Scientist: The target is a DUF2833 domain-containing protein. Its site consists of strands and neighboring loops, faced by helices 2 and 3 of a 66-residue minibinder.

Target: MKITAELVPAEAGHIEVIAAAARPADVVELWACARTTPAEALQRGLAGSAEAWTATVRGVPVCMFGATPYSILGGIGTPWMVGSTGLNPLSVQKELLRLSRPALARMQQAFPSMLFNVVDQRNEAAQRWLHWLGFHFLAPVPVGPDSAPFLPFYWSA

Starting binder: GLKELAEEIKREARKAKDPRKKPVLLVLAHHTERVTKKLDKTGASEEEIEKFKKKMERLLKALLAQ

Predicted structure:
Amino acid sequence: MKITAELVPAEAGHIEVIAAAARPADVVELWACARTTPAEALQRGLAGSAEAWTATVRGVPVCMFGATPYSILGGIGTPWMVGSTGLNPLSVQKELLRLSRPALARMQQAFPSMLFNVVDQRNEAAQRWLHWLGFHFLAPVPVGPDSAPFLPFYWSA
Amino acid sequence: GLKELAEEIKREARKAKDPRKKPVLLVLAHHTERVTKKLDKTGASEEEIEKFKKKMERLLKALLAQ
């Protein structure tokens, strides 16, 4: 086995490692959407999620993801993810997909009506991961202070 | 019907002042339209259609209450 990848519960100590090497497309997306840094987004996502996960490769955090509540009464959540350049190899991306499917199922249990968010049209790697997970996409809409084109995406029961 | 509900959701999205609320309302309208086309294509029963419609109305109400 050439790739040792694992999914572990997310921890605050993972944030610095991921943020220091954040993928350029994730950095651009976070700034375009809300003028946030990778570290801020990871901190807010971790704090706001009942469950969040970190993917490691040979023990090194390369990605953190989870879902925050959008409407508790509505059963609606907002999935989020920030990855590092450690995800650049396709083999690692395929391992992330395999590891993330059970976590997606847990998100769907926590938010049984809908998971939704927006993804930057320029962020091809995130879009690919979301497509592989089975999310549906809409046409681009303007998001953030610069009206950057983002694709709304969702899953619904 | 479901087509009228989808148009209602689109009107709510156009009215939304909160920029975060607009994308989720657009998602709900799109999902309503997508499932409506599927239900029509498969010849769904009146009961299946009404069940889906009530589900979408509950979600719209929850989103508007945000």

Colleague: All structures and binding effects here are predictions, not experimental findings. Residues we discuss from 70 upward are the target's, and the rest are the binder's.

Scientist: In helix 3, I49 has no steady target contact and K55 grazes A157. Is I49R with K55F an upgrade?

Colleague: Yes, a predicted upgrade, and it becomes the working design. F55 rests against S113 and L28 meets M114, while R49 makes no steady contact. Added packing may help, but neither replacement is isolated.

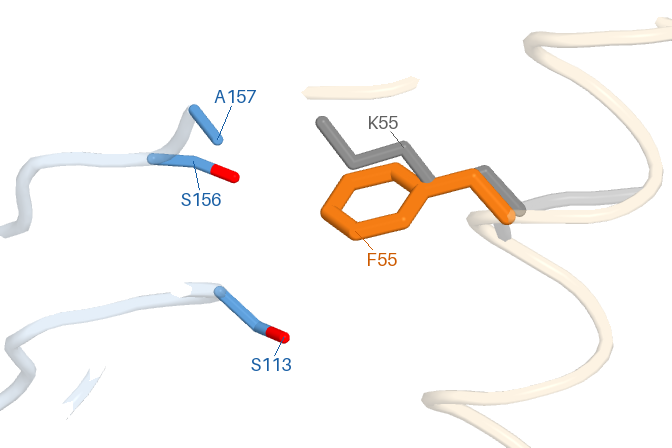
K55F beside S113, S156 and A157, with the old side chain gray, the new orange and target residues blue. The close-ups each come from a single predicted structure, whose polar contacts are dashed; some don't hold up in repeat predictions, and the text doesn't count them.

Scientist: In helix 2, H31 hydrogen-bonds to Y154 and S156, while R34 touches H136 and bonds to Y154. Any binding benefit from H31K with R34Y?

Colleague: None. It's a large predicted liability. No reliable bound arrangement emerges, so disruption of those polar contacts is only an inference.

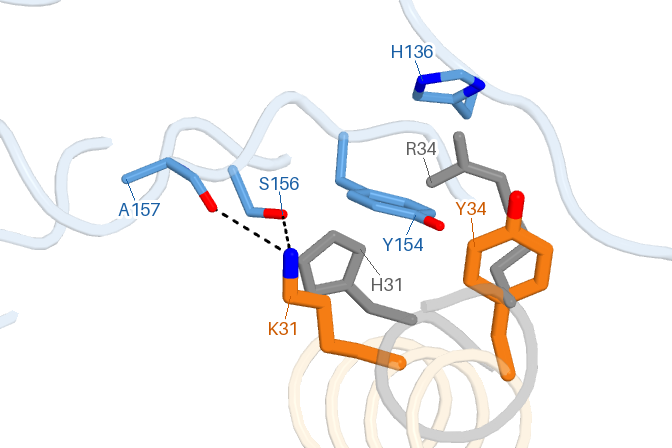
H31K and R34Y near H136, Y154 and S156.

Scientist: V24, in helix 2, touches Y70 and F116, and H31 lies against Y154 and S156. Give a verdict on V24I with H31Y: tighter, looser, or the same?

Colleague: Much looser, as modelled. I24 keeps valine's partners, and Y31 adds M114 but loses the hydrogen bond to Y154. Tyrosine may fit histidine's place poorly.

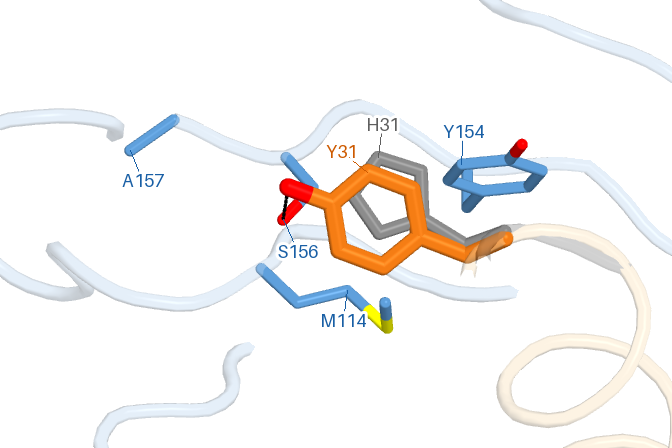
H31Y near M114, Y154 and S156.

Scientist: F55 touches S113, and A62 in helix 3 skims S71, L73 and G74. With F55P and A62E, does the binder hold on differently?

Colleague: Yes, its predicted hold is far weaker. P55 loses contact, E62 still only skims, and Q66 loses its bond to S71. Proline may distort the helix, and glutamate may suit that edge poorly.

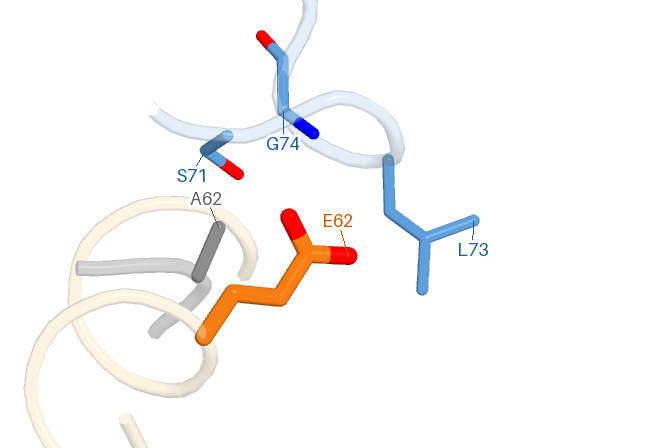
A62E near S71, L73 and G74.

Scientist: L59, in helix 3, nestles against G74, I76 and S113, near the lightly touching A62. Might L59K with A62L make a weaker binder?

Colleague: Yes, a far weaker one is predicted. K59 hydrogen-bonds to S113 and S156, L62 hardly touches, and helix 2 loses contacts with F116 and M114. The new bonds probably cannot repay the lost nonpolar packing.

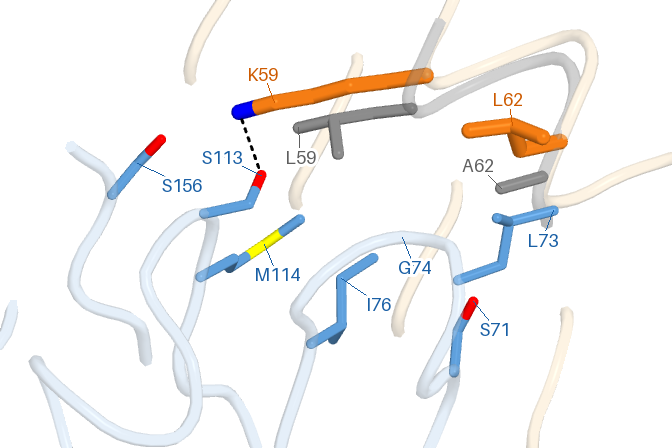
L59K and A62L near L73, G74, I76, S113 and S156.

Scientist: L28, in helix 2, touches M114, and A62 grazes the L73 loop. Is L28M with A62L an upgrade?

Colleague: No, a large predicted downgrade. L62 meets L73, but M28 scarcely reaches M114, and P23 and V27 lose F116. Extra bulk at 62 may shift the binder.

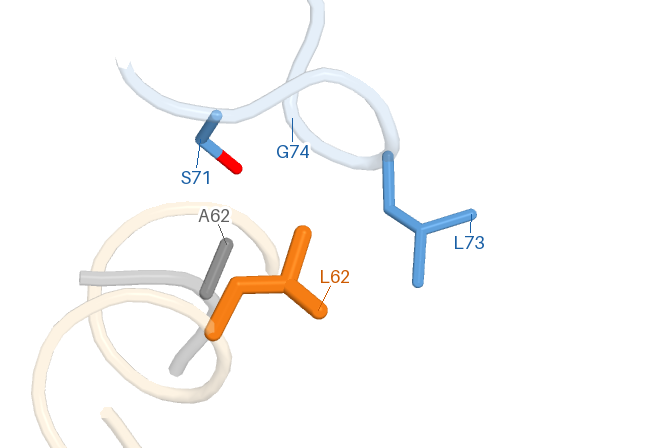
A62L near S71, L73 and G74.

Scientist: Take F55 on S113 and A62 beside that loop again. Any benefit from F55S with A62Q?

Colleague: None. It's a major computed liability. Q62 touches L73 and bonds to the G74 backbone, but S55 and L28 lose contact. Lost packing or crowding at 62 could outweigh the bond.

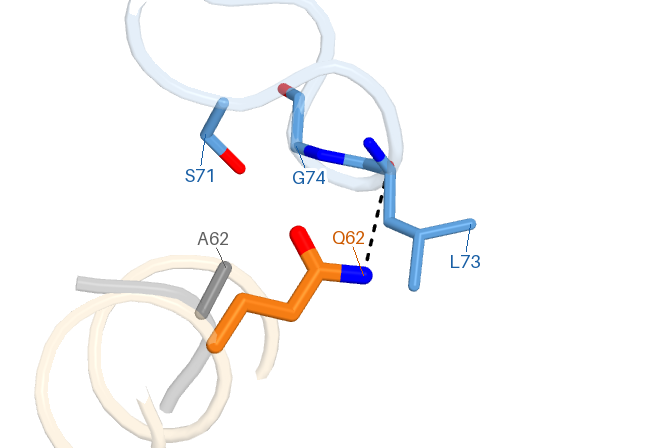
A62Q near S71, L73 and G74.

Scientist: V24 touches Y70 and F116, and R34 contacts H136 and Y154. Your verdict on V24I with R34K?

Colleague: Tighter, by prediction, so this variant is now the working design. I24 also reaches I76, and K34 hydrogen-bonds to H136. Either the fuller packing or the new bond could be responsible.

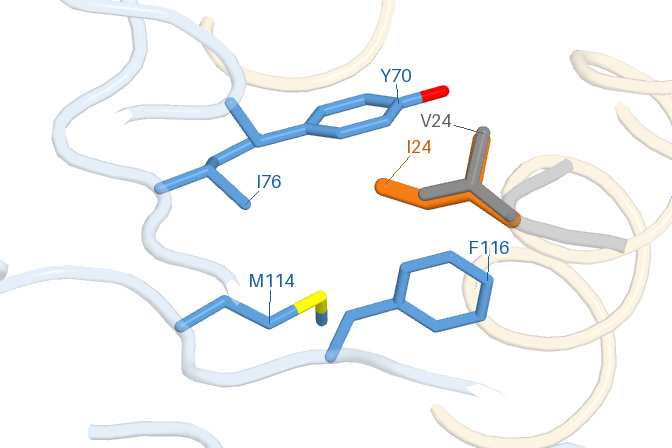
V24I near Y70, I76 and F116.

Scientist: F55 touches S113, and R58, a helical turn away, hydrogen-bonds to it. Does swapping in F55H and R58L change the hold?

Colleague: Yes, the modelled hold drops sharply. H55 bonds to S113, L58 has no steady contact, and L28 leaves M114. Histidine's bond may be a poor substitute for arginine's.

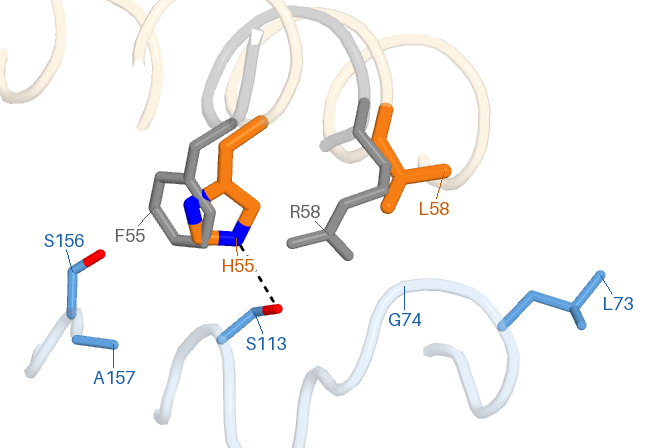
F55H and R58L near L73, G74 and S113.

Scientist: F55 lies on S113, and the terminal Q66 hydrogen-bonds to S71. I wonder whether F55Y with Q66I weakens binding.

Colleague: Yes, weaker binding is expected. Y55 bonds to the S113 backbone, but I66 loses contact and L59 leaves I76. Those losses may exceed the gain.

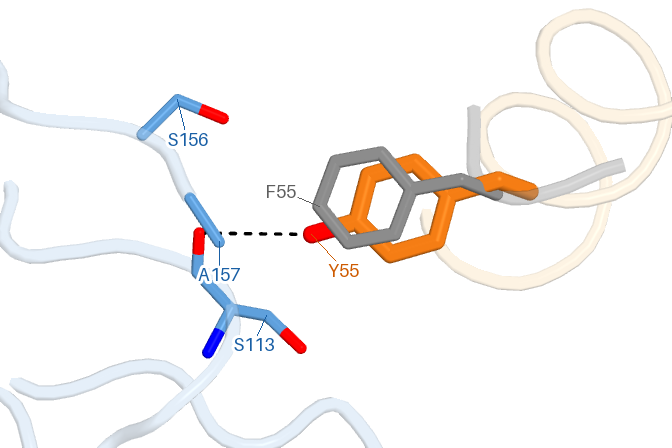
F55Y near S113, S156 and A157.

Scientist: In this working design A62 touches L73, with F55 still on S113. Is F55H with A62N an upgrade?

Colleague: No, a steep predicted downgrade. Both new side chains only brush the target. Every variant replacing A62 so far fares much worse, suggesting that small size matters there, though each includes another replacement.

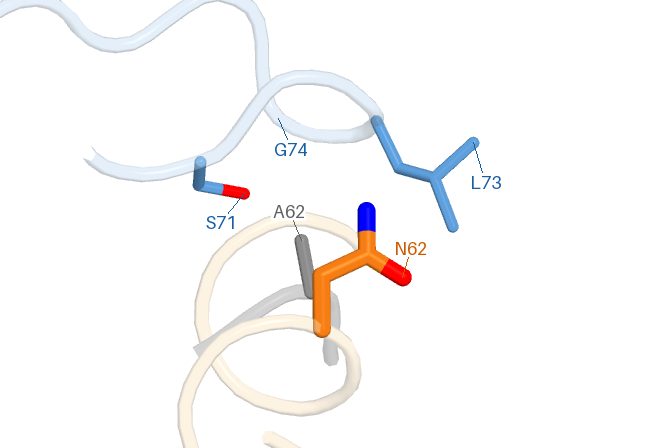
A62N near S71, L73 and G74.

Scientist: In helix 2, P23 touches F116, and I24 touches Y70, I76 and F116. Any benefit from P23I with I24V?

Colleague: Yes, a predicted benefit, and both enter the working design. I23 spans F116, V118, V141 and P152, while V24 gives up I76. The K21 backbone also bonds to Y70. Isoleucine plausibly covers this nonpolar patch better than proline.

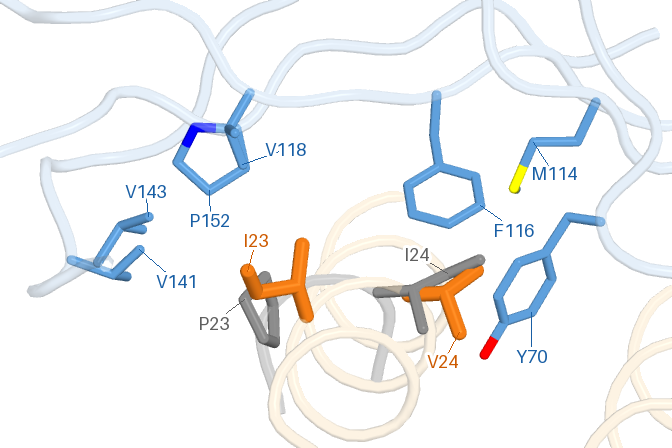
P23I and I24V near Y70, F116, V118, V141 and P152.

Scientist: V27, in helix 2, sits against M114, L138 and Y154, and Q66 bonds to S71. V27I with Q66V: tighter, looser, or the same?

Colleague: About the same, as computed, so neither is kept. I27 adds F116 and P152, and V66 meets Y70, but the hydrogen bonds to S71 and Y70 disappear. Gains and losses may cancel.

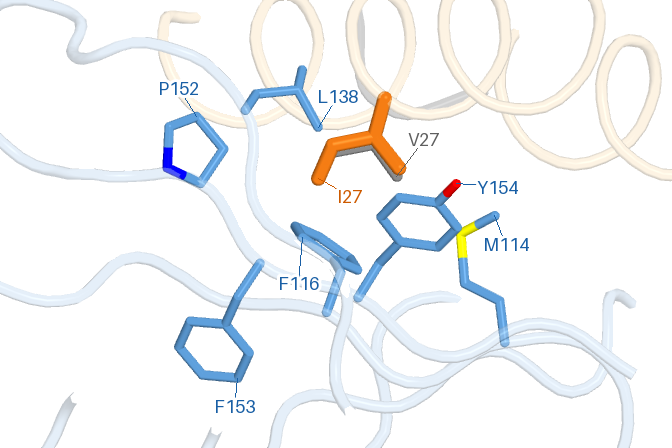
V27I near M114, F116, L138, P152 and Y154.

Scientist: R20, in helix 2, leans on Y70, and H31 contacts Y154 and S156. With R20W and H31Y, does the binder hold on differently?

Colleague: Yes, it's predicted to hold less well. W20 moves to F116, N117 and V118, and Y31 bonds to the A157 backbone. Both H31Y variants lose the Y154 hydrogen bond, a possible shared cause.

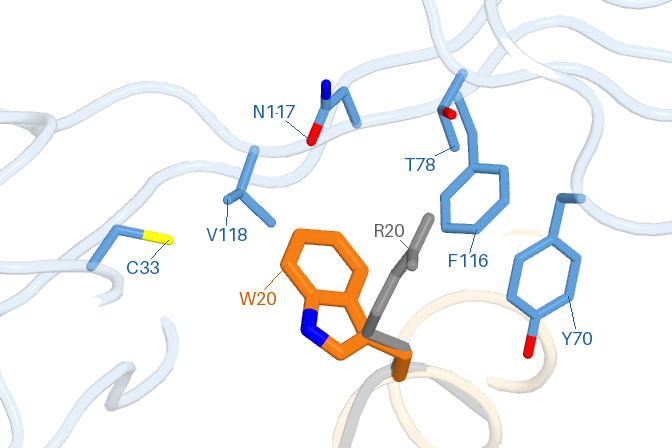
R20W near Y70, F116, N117 and V118.

Scientist: I23 covers F116, V118, V141 and P152, and Q66 bonds to S71. Would I23W with Q66W make a weaker binder?

Colleague: Yes, much weaker in the prediction. W23 touches only V118 and V143, and W66 trades S71 for Y70. Tryptophan is probably too bulky to settle where isoleucine sits.

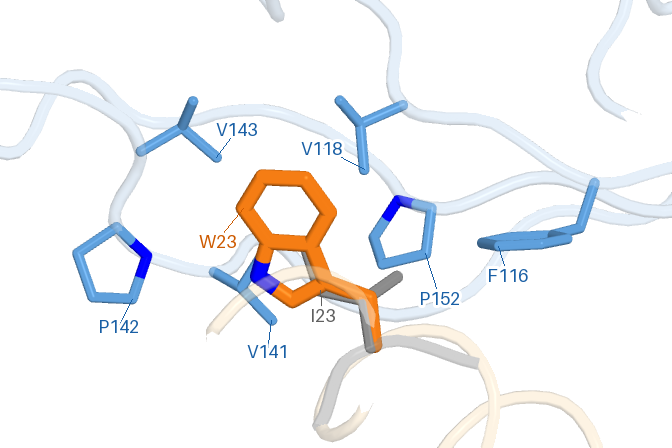
I23W near F116, V118, V141, V143 and P152.

Scientist: V24 touches Y70 and F116, and F55 now touches S113 and A157. Is V24I with F55E an upgrade?

Colleague: No, more of a predicted sidegrade, and the working design stays. I24 keeps the same partners, while E55 has no steady contact. The contacts don't explain why this costs so little, but it cautions against blaming earlier losses on position 55 alone.

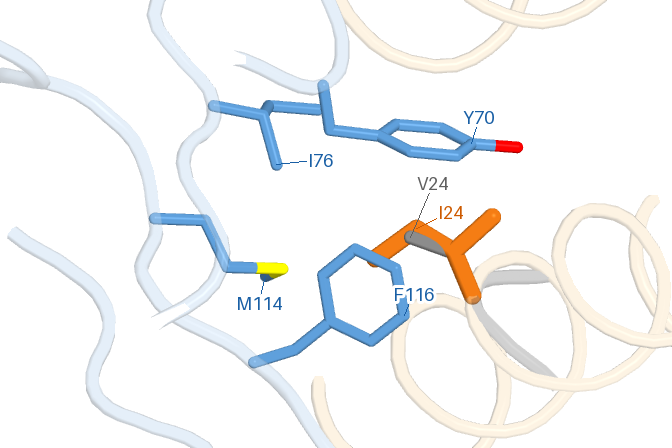
V24I near Y70, I76 and F116.

Scientist: L26, in helix 2, grazes L138 and V141, and L63, in helix 3, rests on Y70 and I76. Any benefit from L26W with L63I?

Colleague: No benefit and no harm predicted, so neither is kept. W26 only skims L138, and I63 retains both partners. Position 26 is probably peripheral, and isoleucine seems to do leucine's job at 63.

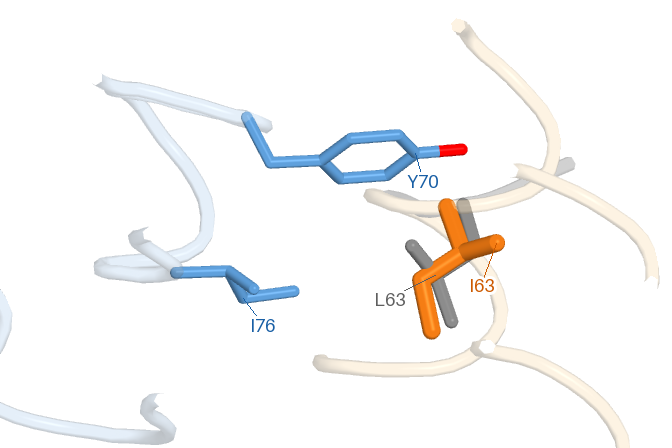
L63I near Y70 and I76.

Scientist: Which design is best overall?

Colleague: The one carrying P23I, R34K, I49R and K55F, with valine restored at 24. Its predicted binding is far better than the start's, with a confidently modelled interface.

Its sequence: GLKELAEEIKREARKAKDPRKKIVLLVLAHHTEKVTKKLDKTGASEEEREKFKKFMERLLKALLAQ

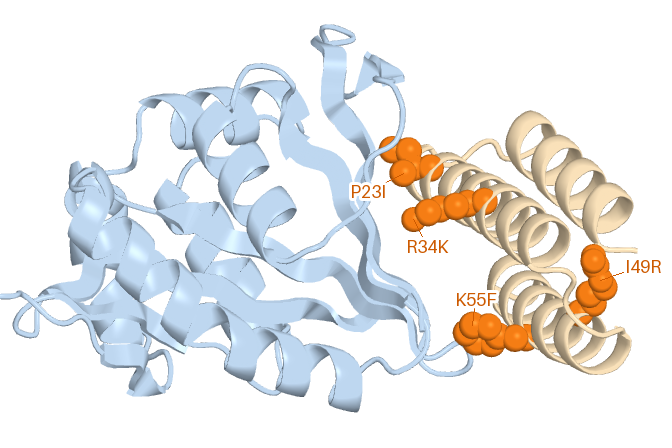
The final complex, with the target pale blue, the binder pale orange and side chains differing from the start as orange spheres.

Scientist: What does this target want from a binder?

Colleague: The predictions favor medium-sized nonpolar side chains across the strands: isoleucine at 23 on F116, V118, V141 and P152, valine or isoleucine at 24 and 27, leucine at 59 on I76, and leucine or isoleucine at 63 by Y70. Around these, they favor hydrogen bonds from H31 to Y154 and from K34 to H136, with R58 retained and a small alanine at 62. Phenylalanine suits 55 but appears dispensable.

They disfavor tryptophan at 23, lysine or tyrosine at 31, proline at 55, lysine at 59 and larger residues at 62. Since the replacements come in pairs, each single-position preference remains an inference.